Target, a DUF86 domain-containing protein from Pseudonocardiaceae: MKRSTFDRLNDILDAAERARRICPPDPAGMAEDTIQLSLTKLVEIIGEAANHVDAEVRAAHPGIPWRKIVGMRNHTVHNYVEVDLYTVWAVVAEELPRLVPQIKAILETLPDQD

Starting nanobody, numbered sequentially rather than by an antibody scheme: QVQLQESGGGLVQPGGSLRLSCAASGLTDGVQLMSWYRQAPGKERELVATTSGSVNWTQYADSVKGRFTISRDNAKNTVSLQMNSLKPEDTAVYYCNLVEFDWLEKETYWGQGTQVTVSS

Predicted complex (target, then binder):
């Protein structure tokens, strides 16, 4: 079953909200294995969903860094490398909160789903 | 082009102190982590200390906690490592490391290293 751009944008929002609830208040919390694995997986999910958003929709919103977001679907993190953990934390703590309202705005511009 | 210039290495007696400095140039608007690594003869390079510029986050290797302090001057794009209570096992080449990242895209840069020798 083929999923629509509407579905993919909502997948991004859902994964971002799940990441927000898990995200520790500072990068030291990334030392916990479950947090590392969950947040890494959630950013990969966001990247995969972004890869399936229609190219026309992505082109209409060039303020969103689609290439960088899509690139997250290929990210590999070694569990004990602090630099990789910091980068995942920074995406979840700092970039996703800025991304969410932009994704919601795209959803409001899409044709009526009824 | 990011460039890193280390300074401050030298010969010191056990119990002494040294301060290493690393000046970075050519940085973009991305987020940066600056770190010190060290490599002793016959051993693998190991992380000594890491600091971020934006959230005052630091990490230290267990072997240096309480003796070494990393600090960063964001206005000068300089990271320093204050090394106190030096021991012979701290003898190594110390490398400045910078990682620039934007989302999960990373670029890693290394300095050429500065020798620290702790010897009677």
């Amino acid at each position: 079953m083929k999923r629509s751009t509407f579905d993919r944008l909502n997948d991004i929002l859902d994964a971002a909200e799940r990441a927000r609830r898990i995200c520790p208040p500072d990068p030291a919390g990334m030392a916990e294995d479950t947090i590392q694995l969950s947040l890494t997986k959630l950013v990969e999910i966001i990247g995969e969903a972004a890869n399936h958003v229609d190219a026309e929709v992505r082109a209409a919103h060039p303020g969103i860094p689609w290439r960088k977001i899509v690139g997250m679907r290929n990210h590999t993190v070694h569990n004990y490398v602090e630099v990789d953990l910091y980068t995942v934390w920074a995406v979840v703590a700092e970039e996703l909160p800025r991304l969410v309202p932009q994704i919601k705005a795209i959803l409001e511009t899409l044709p009526d789903q009824d | 082009q990011v460039q890193l210039q280390e300074s401050g290495g030298g010969l010191v007696q056990p119990g002494g102190s040294l301060r290493l400095s690393c000046a970075a140039s050519g940085l973009t608007d991305g987020v940066q982590l600056m770190s010190w690594y060290r490599q002793a003869p016959g051993k693998e390079r190991e992380l000594v200390a890491t600091t971020s510029g934006s959230v005052n986050w630091t990490q230290y290797a267990d072997s240096v906690k309480g003796r070494f302090t990393i600090s960063r001057d964001n206005a000068k794009n300089t990271v320093s490592l204050q090394m106190n209570s030096l021991k012979p096992e701290d003898t190594a080449v110390y490398y400045c490391n910078l990682v620039e990242f934007d989302w999960l895209e990373k670029e890693t840069y290394w300095g050429q290293g500065t020798q620290v020798t702790v010897s009677s």

All structures and outcomes described here were predicted by computation, not measured.

## Mutant 1: S52M, L104G

For S52M with L104G, the model expected binding to rise. In CDR2, S52 had rested against the target's Y86, whereas the longer, hydrophobic methionine reached P27 and W89. In CDR3, glycine gave up leucine's packing against the target's M72, H75, T87, V88 and V91. Meanwhile, the binder's S54 switched its hydrogen bond from Y86 to the target's E94. Neither edit could be credited alone, and both entered the parent sequence.

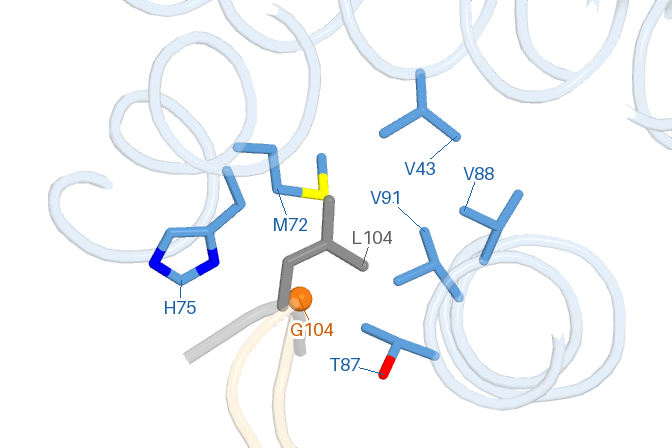
L104G near the target's M72, H75, T87 and V91, with the old side chain gray, the new one orange and target residues blue. Throughout, dashed lines are the polar contacts of just the one model drawn; only those that persist from model to model count as bonds in the text.

## Mutant 2: L33S, D102P, W103F

This mutant combined L33S, D102P and W103F, and the predicted verdict was strongly destabilizing for binding. In the parent sequence, L33 of CDR1 touched the target's Y86, and D102 of CDR3 formed a salt bridge with K68. W103 lay among the target's P65, K68, I69, M72, V91, L96 and L99 and hydrogen-bonded to E95. The mutant could not be placed reliably, so its contacts were unknown, although phenylalanine lacks both the reach and the ring NH of tryptophan.

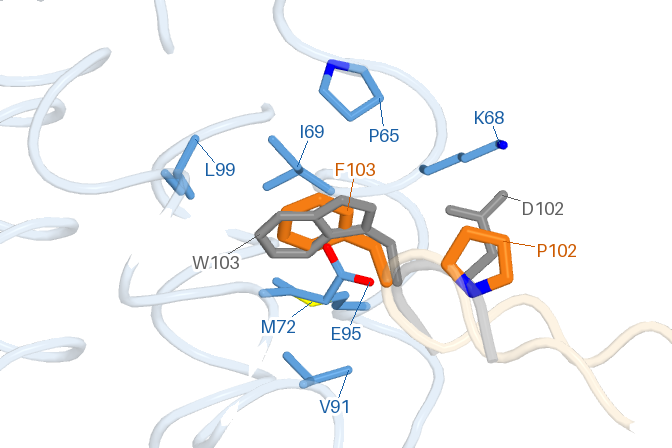
W103F and D102P with the target's P65, K68, I69, M72, V91, E95 and L99.

## Mutant 3: W57F, D102S, G104P

After W57F, D102S and G104P, predicted binding was greatly reduced. W57 in CDR2 had covered the target's D26, P27, A28 and Y86. No trustworthy complex emerged to show what replaced this, but proline in place of flexible G104 may have strained CDR3.

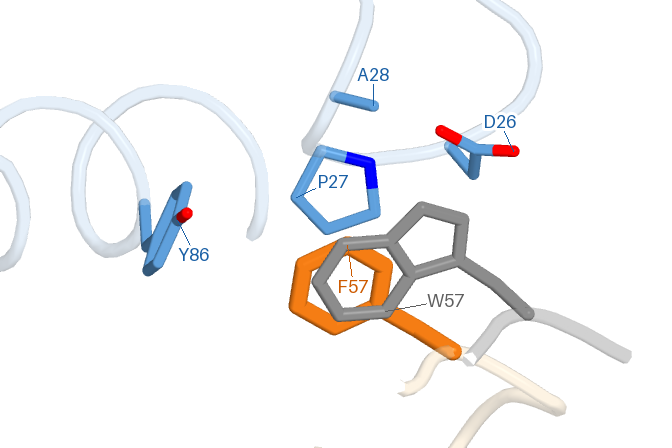
W57F beside the target's D26, P27, A28 and Y86.

## Mutant 4: L33H, F101I, D102S

For binding to the target, L33H with F101I and D102S was computed to be detrimental. H33 made no consistent contact where leucine had met the target's Y86. In CDR3, the ring of F101 had lain against Y86, T87 and A90, while isoleucine only grazed T87 and E95. S102 still hydrogen-bonded to the target's K68, so lost packing around Y86 seemed the likelier cause.

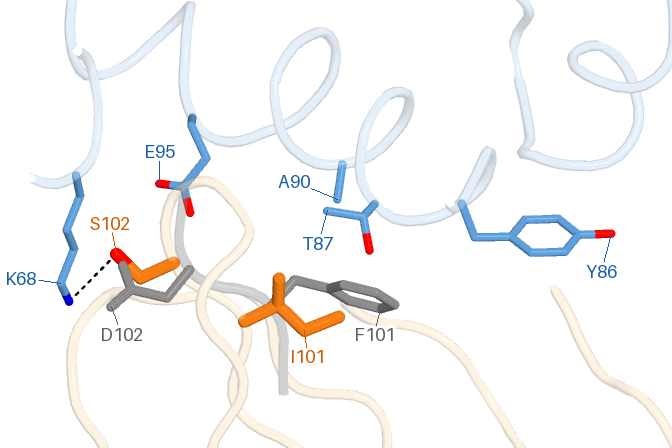
F101I and D102S with the target's K68, Y86, T87, A90 and E95.

## Mutant 5: W57V, Q59V, W103L

Edited by W57V, Q59V and W103L, the binder was predicted to bind less strongly. V57 lost the target's A28 and Y86, and V59, also in CDR2, touched Y86 but could not keep glutamine's hydrogen bond to it. L103 no longer reached I69, V91, L96 or L99, and the binder shifted on the target. Smaller aliphatic side chains apparently could not cover what the tryptophans had.

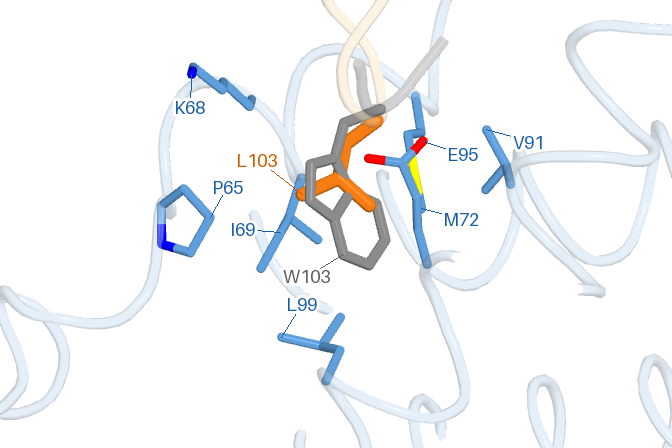
W103L among the target's P65, K68, I69, M72, V91, E95 and L99.

## Mutant 6: L33Y, W57K

With L33Y and W57K adopted, the target was expected to be held far more weakly. Y33 kept the target's Y86, added W89 and hydrogen-bonded to E94. K57, however, merely brushed P25 and D26. Losing the broad ring at binder position 57 probably outweighed those gains.

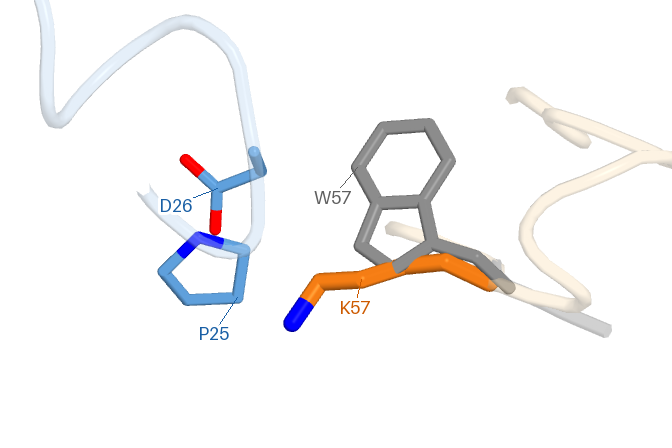
W57K near the target's P25 and D26, with the old binder laid onto the new pose.

## Mutant 7: W57Y

For W57Y, the model expected binding to rise. Tyrosine preserved the packing against the target's D26, P27, A28 and Y86 and added a hydrogen bond to Y86. As the only edit, it earned the credit, plausibly by pairing a flat ring with a well-placed hydroxyl. It joined the parent sequence.

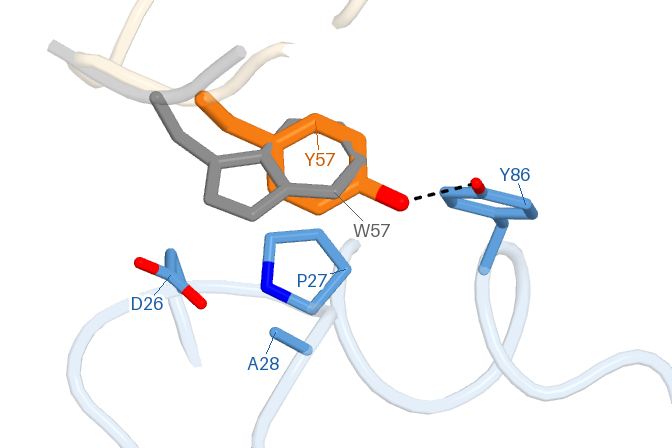
W57Y against the target's D26, P27, A28 and Y86.

## Mutant 8: S54V, F101P

The edits were S54V and F101P, and the computed verdict was strongly destabilizing for binding. Valine has no hydroxyl, and the hydrogen bond from S54 in CDR2 to the target's E94 disappeared. P101 still touched Y86, T87 and A90, but neighboring contacts rearranged and the binder's Y57 lost its hydrogen bond to Y86. Both the missing hydroxyl and proline's constraint on the backbone could have contributed.

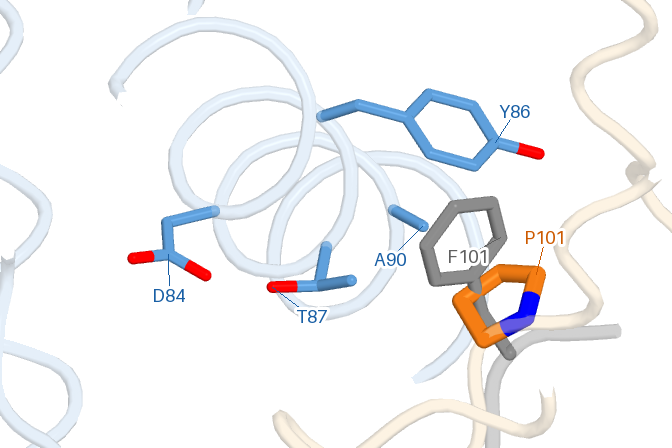
F101P beside the target's D84, Y86, T87 and A90.

## Mutant 9: S54T

After S54T, predicted binding was essentially unchanged. Threonine kept the hydrogen bond to the target's E94 and added some packing there, while the binder's E105 lost touch with H75. Threonine is branched like valine, so this suggested that position 54 tolerated branching if a hydroxyl remained. The parent sequence kept serine.

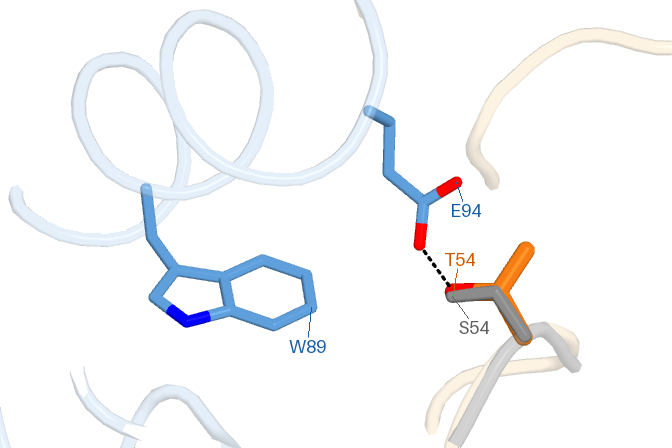
S54T near the target's W89 and E94.

## Mutant 10: V55R, N56K, G104T

For binding to the target, V55R with N56K and G104T was predicted to be highly detrimental. In CDR2, R55 retained valine's contact with the target's W89 and added a salt bridge to E94 and a hydrogen bond to the A93 backbone. K56, like asparagine, hardly met D26. T104 pressed against M72, H75 and T87, but the binder's W103 lost its backbone hydrogen bond to E95. A disturbed CDR3 may have cancelled the gains, though the contacts did not fully explain so large a drop.

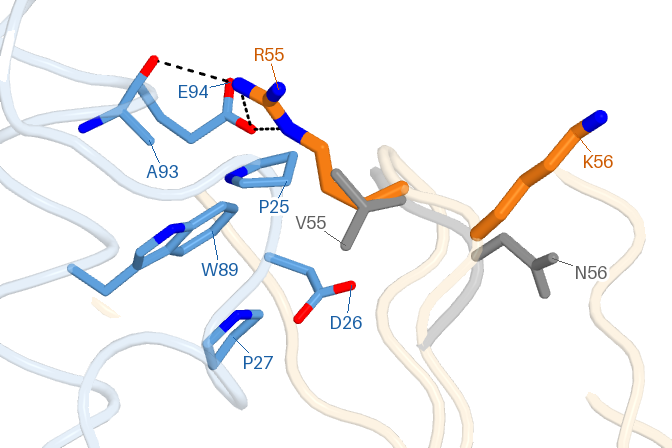
V55R and N56K with the target's D26, P27, W89, A93 and E94.

## Mutant 11: V31F, D102S, G104P

Edited by V31F, D102S and G104P, the binder was expected to bind far less strongly. V31 in CDR1 had sat against the target's A90 and E94, where phenylalanine might have been too bulky. No dependable structure was available to check this. Mutant 3 had shared D102S and G104P and fared similarly, while mutant 4 had kept a defined pose with D102S, which cast suspicion on the proline.

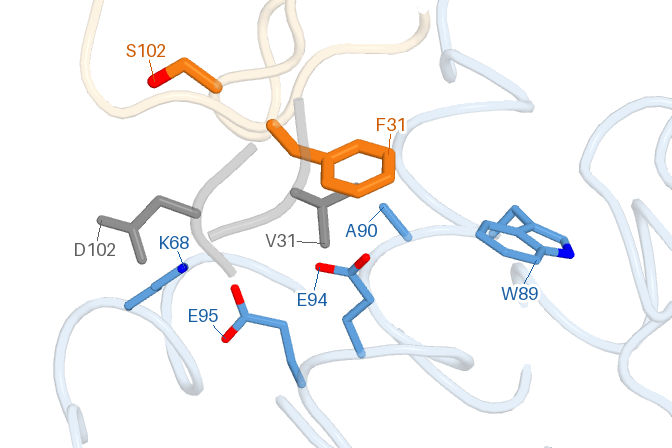
V31F and D102S with the target's K68, W89, A90, E94 and E95.

## Mutant 12: N56I, D102V, G104N

With N56I, D102V and G104N adopted, the target was predicted to be held more weakly. I56 stayed at the fringe near the target's D26, and nonpolar V102 gave up the salt bridge to K68. N104 gained contact with K68, G71 and M72, but the binder's W103 lost P65 and its backbone hydrogen bond to E95. Again, a new side chain at 104 accompanied a less well seated tryptophan.

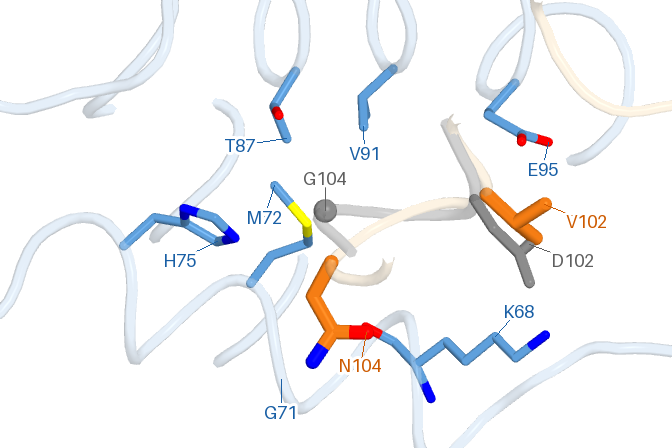
G104N and D102V with the target's K68, G71, M72, H75 and E95.

## Mutant 13: L33F, N56F, G104R

For L33F, N56F and G104R, the model expected binding to fall sharply. Of the original residues, only L33 had made firm contact, with the target's Y86. All the replacements were larger, so crowding was possible, but the modelled complex was too uncertain to identify a cause.

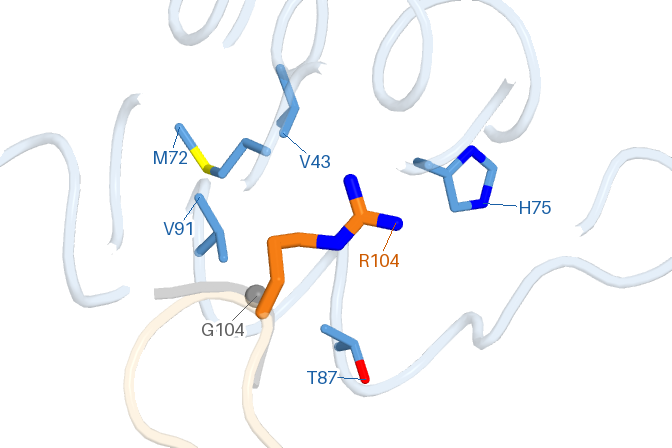
G104R near the target's M72, H75, T87 and V91.

## Mutant 14: D102N

The edit was D102N, and the predicted verdict was roughly neutral for binding. Aspartate had paired with the target's K68 while sitting close to the like-charged E95. Asparagine replaced the salt bridge with a hydrogen bond and removed that repulsion, effects that may have offset each other. The parent sequence kept D102.

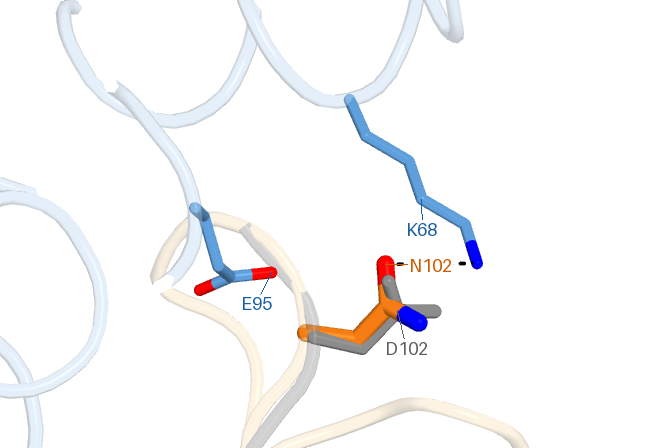
D102N beside the target's K68 and E95.

## Mutant 15: T50D, Y57K

After T50D and Y57K, computed binding was greatly reduced. In CDR2, D50 only skimmed the target's Y86, as threonine had. K57 lost tyrosine's packing and hydrogen bond, keeping just a faint contact with D26. As in mutant 6, a nearby acidic residue seemed insufficient to make lysine a substitute for a ring.

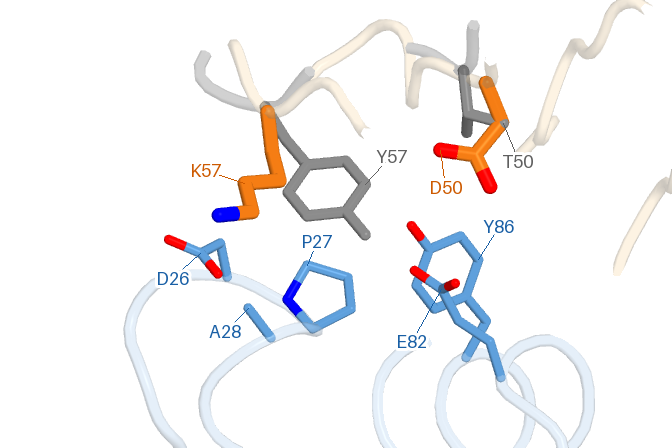
Y57K and T50D with the target's D26, P27, A28, E82 and Y86.

## Mutant 16: V31I, L33R, F101Y

For binding to the target, V31I with L33R and F101Y was predicted to be beneficial. I31 kept the target's E94 and exchanged A90 for E95. R33 lay against Y86 as leucine had, and Y101 preserved the ring's contacts with Y86, T87 and A90. Such similar contacts did not explain the gain or single out an edit. All three entered the parent sequence.

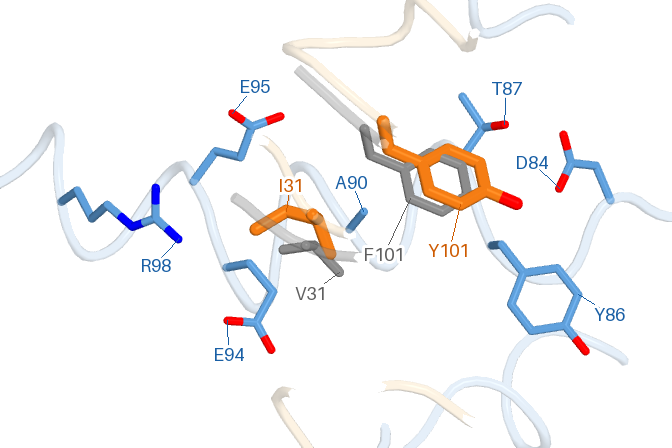
F101Y and V31I with the target's Y86, T87, A90, E94 and E95.

## What the predictions favored

Mutant 16 was the best design overall, carrying V31I, L33R, S52M, W57Y, F101Y and L104G. Its interface was modelled with confidence, and its predicted binding was far better than the starting nanobody's.

Final sequence: QVQLQESGGGLVQPGGSLRLSCAASGLTDGIQRMSWYRQAPGKERELVATTMGSVNYTQYADSVKGRFTISRDNAKNTVSLQMNSLKPEDTAVYYCNLVEYDWGEKETYWGQGTQVTVSS

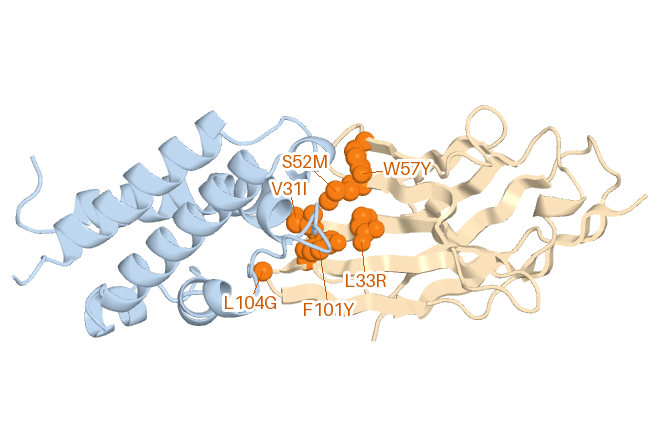
The final complex, with the target pale blue, the binder pale orange and side chains that differ from the start as orange spheres.

The predictions favored aromatic side chains at three binder positions. W103 covered the largely hydrophobic helical surface around the target's I69, M72, V91, L96 and L99 and hydrogen-bonded to E95. Y57 spanned D26 to A28 and hydrogen-bonded to Y86, while Y101 lay across Y86, T87 and A90. The target's loop residue Y86 was a hub, also met by the binder's R33 and Q59.

Around these rings, the favored design placed hydrophobic M52 and V55 against the target's W89, and I31 against E94 and E95. Serine or threonine at binder position 54 suited E94, aspartate or asparagine at 102 suited K68, and the binder's K106 paired with D84.

The predictions disfavored mutants with lysine at 57, smaller residues at 103, proline at 101, 102 or 104, or any tested replacement of G104. All of these came with other edits, so they were warnings rather than isolated effects. Extra contacts, even a salt bridge, did not improve predicted binding when the central aromatic residues lost some of their own.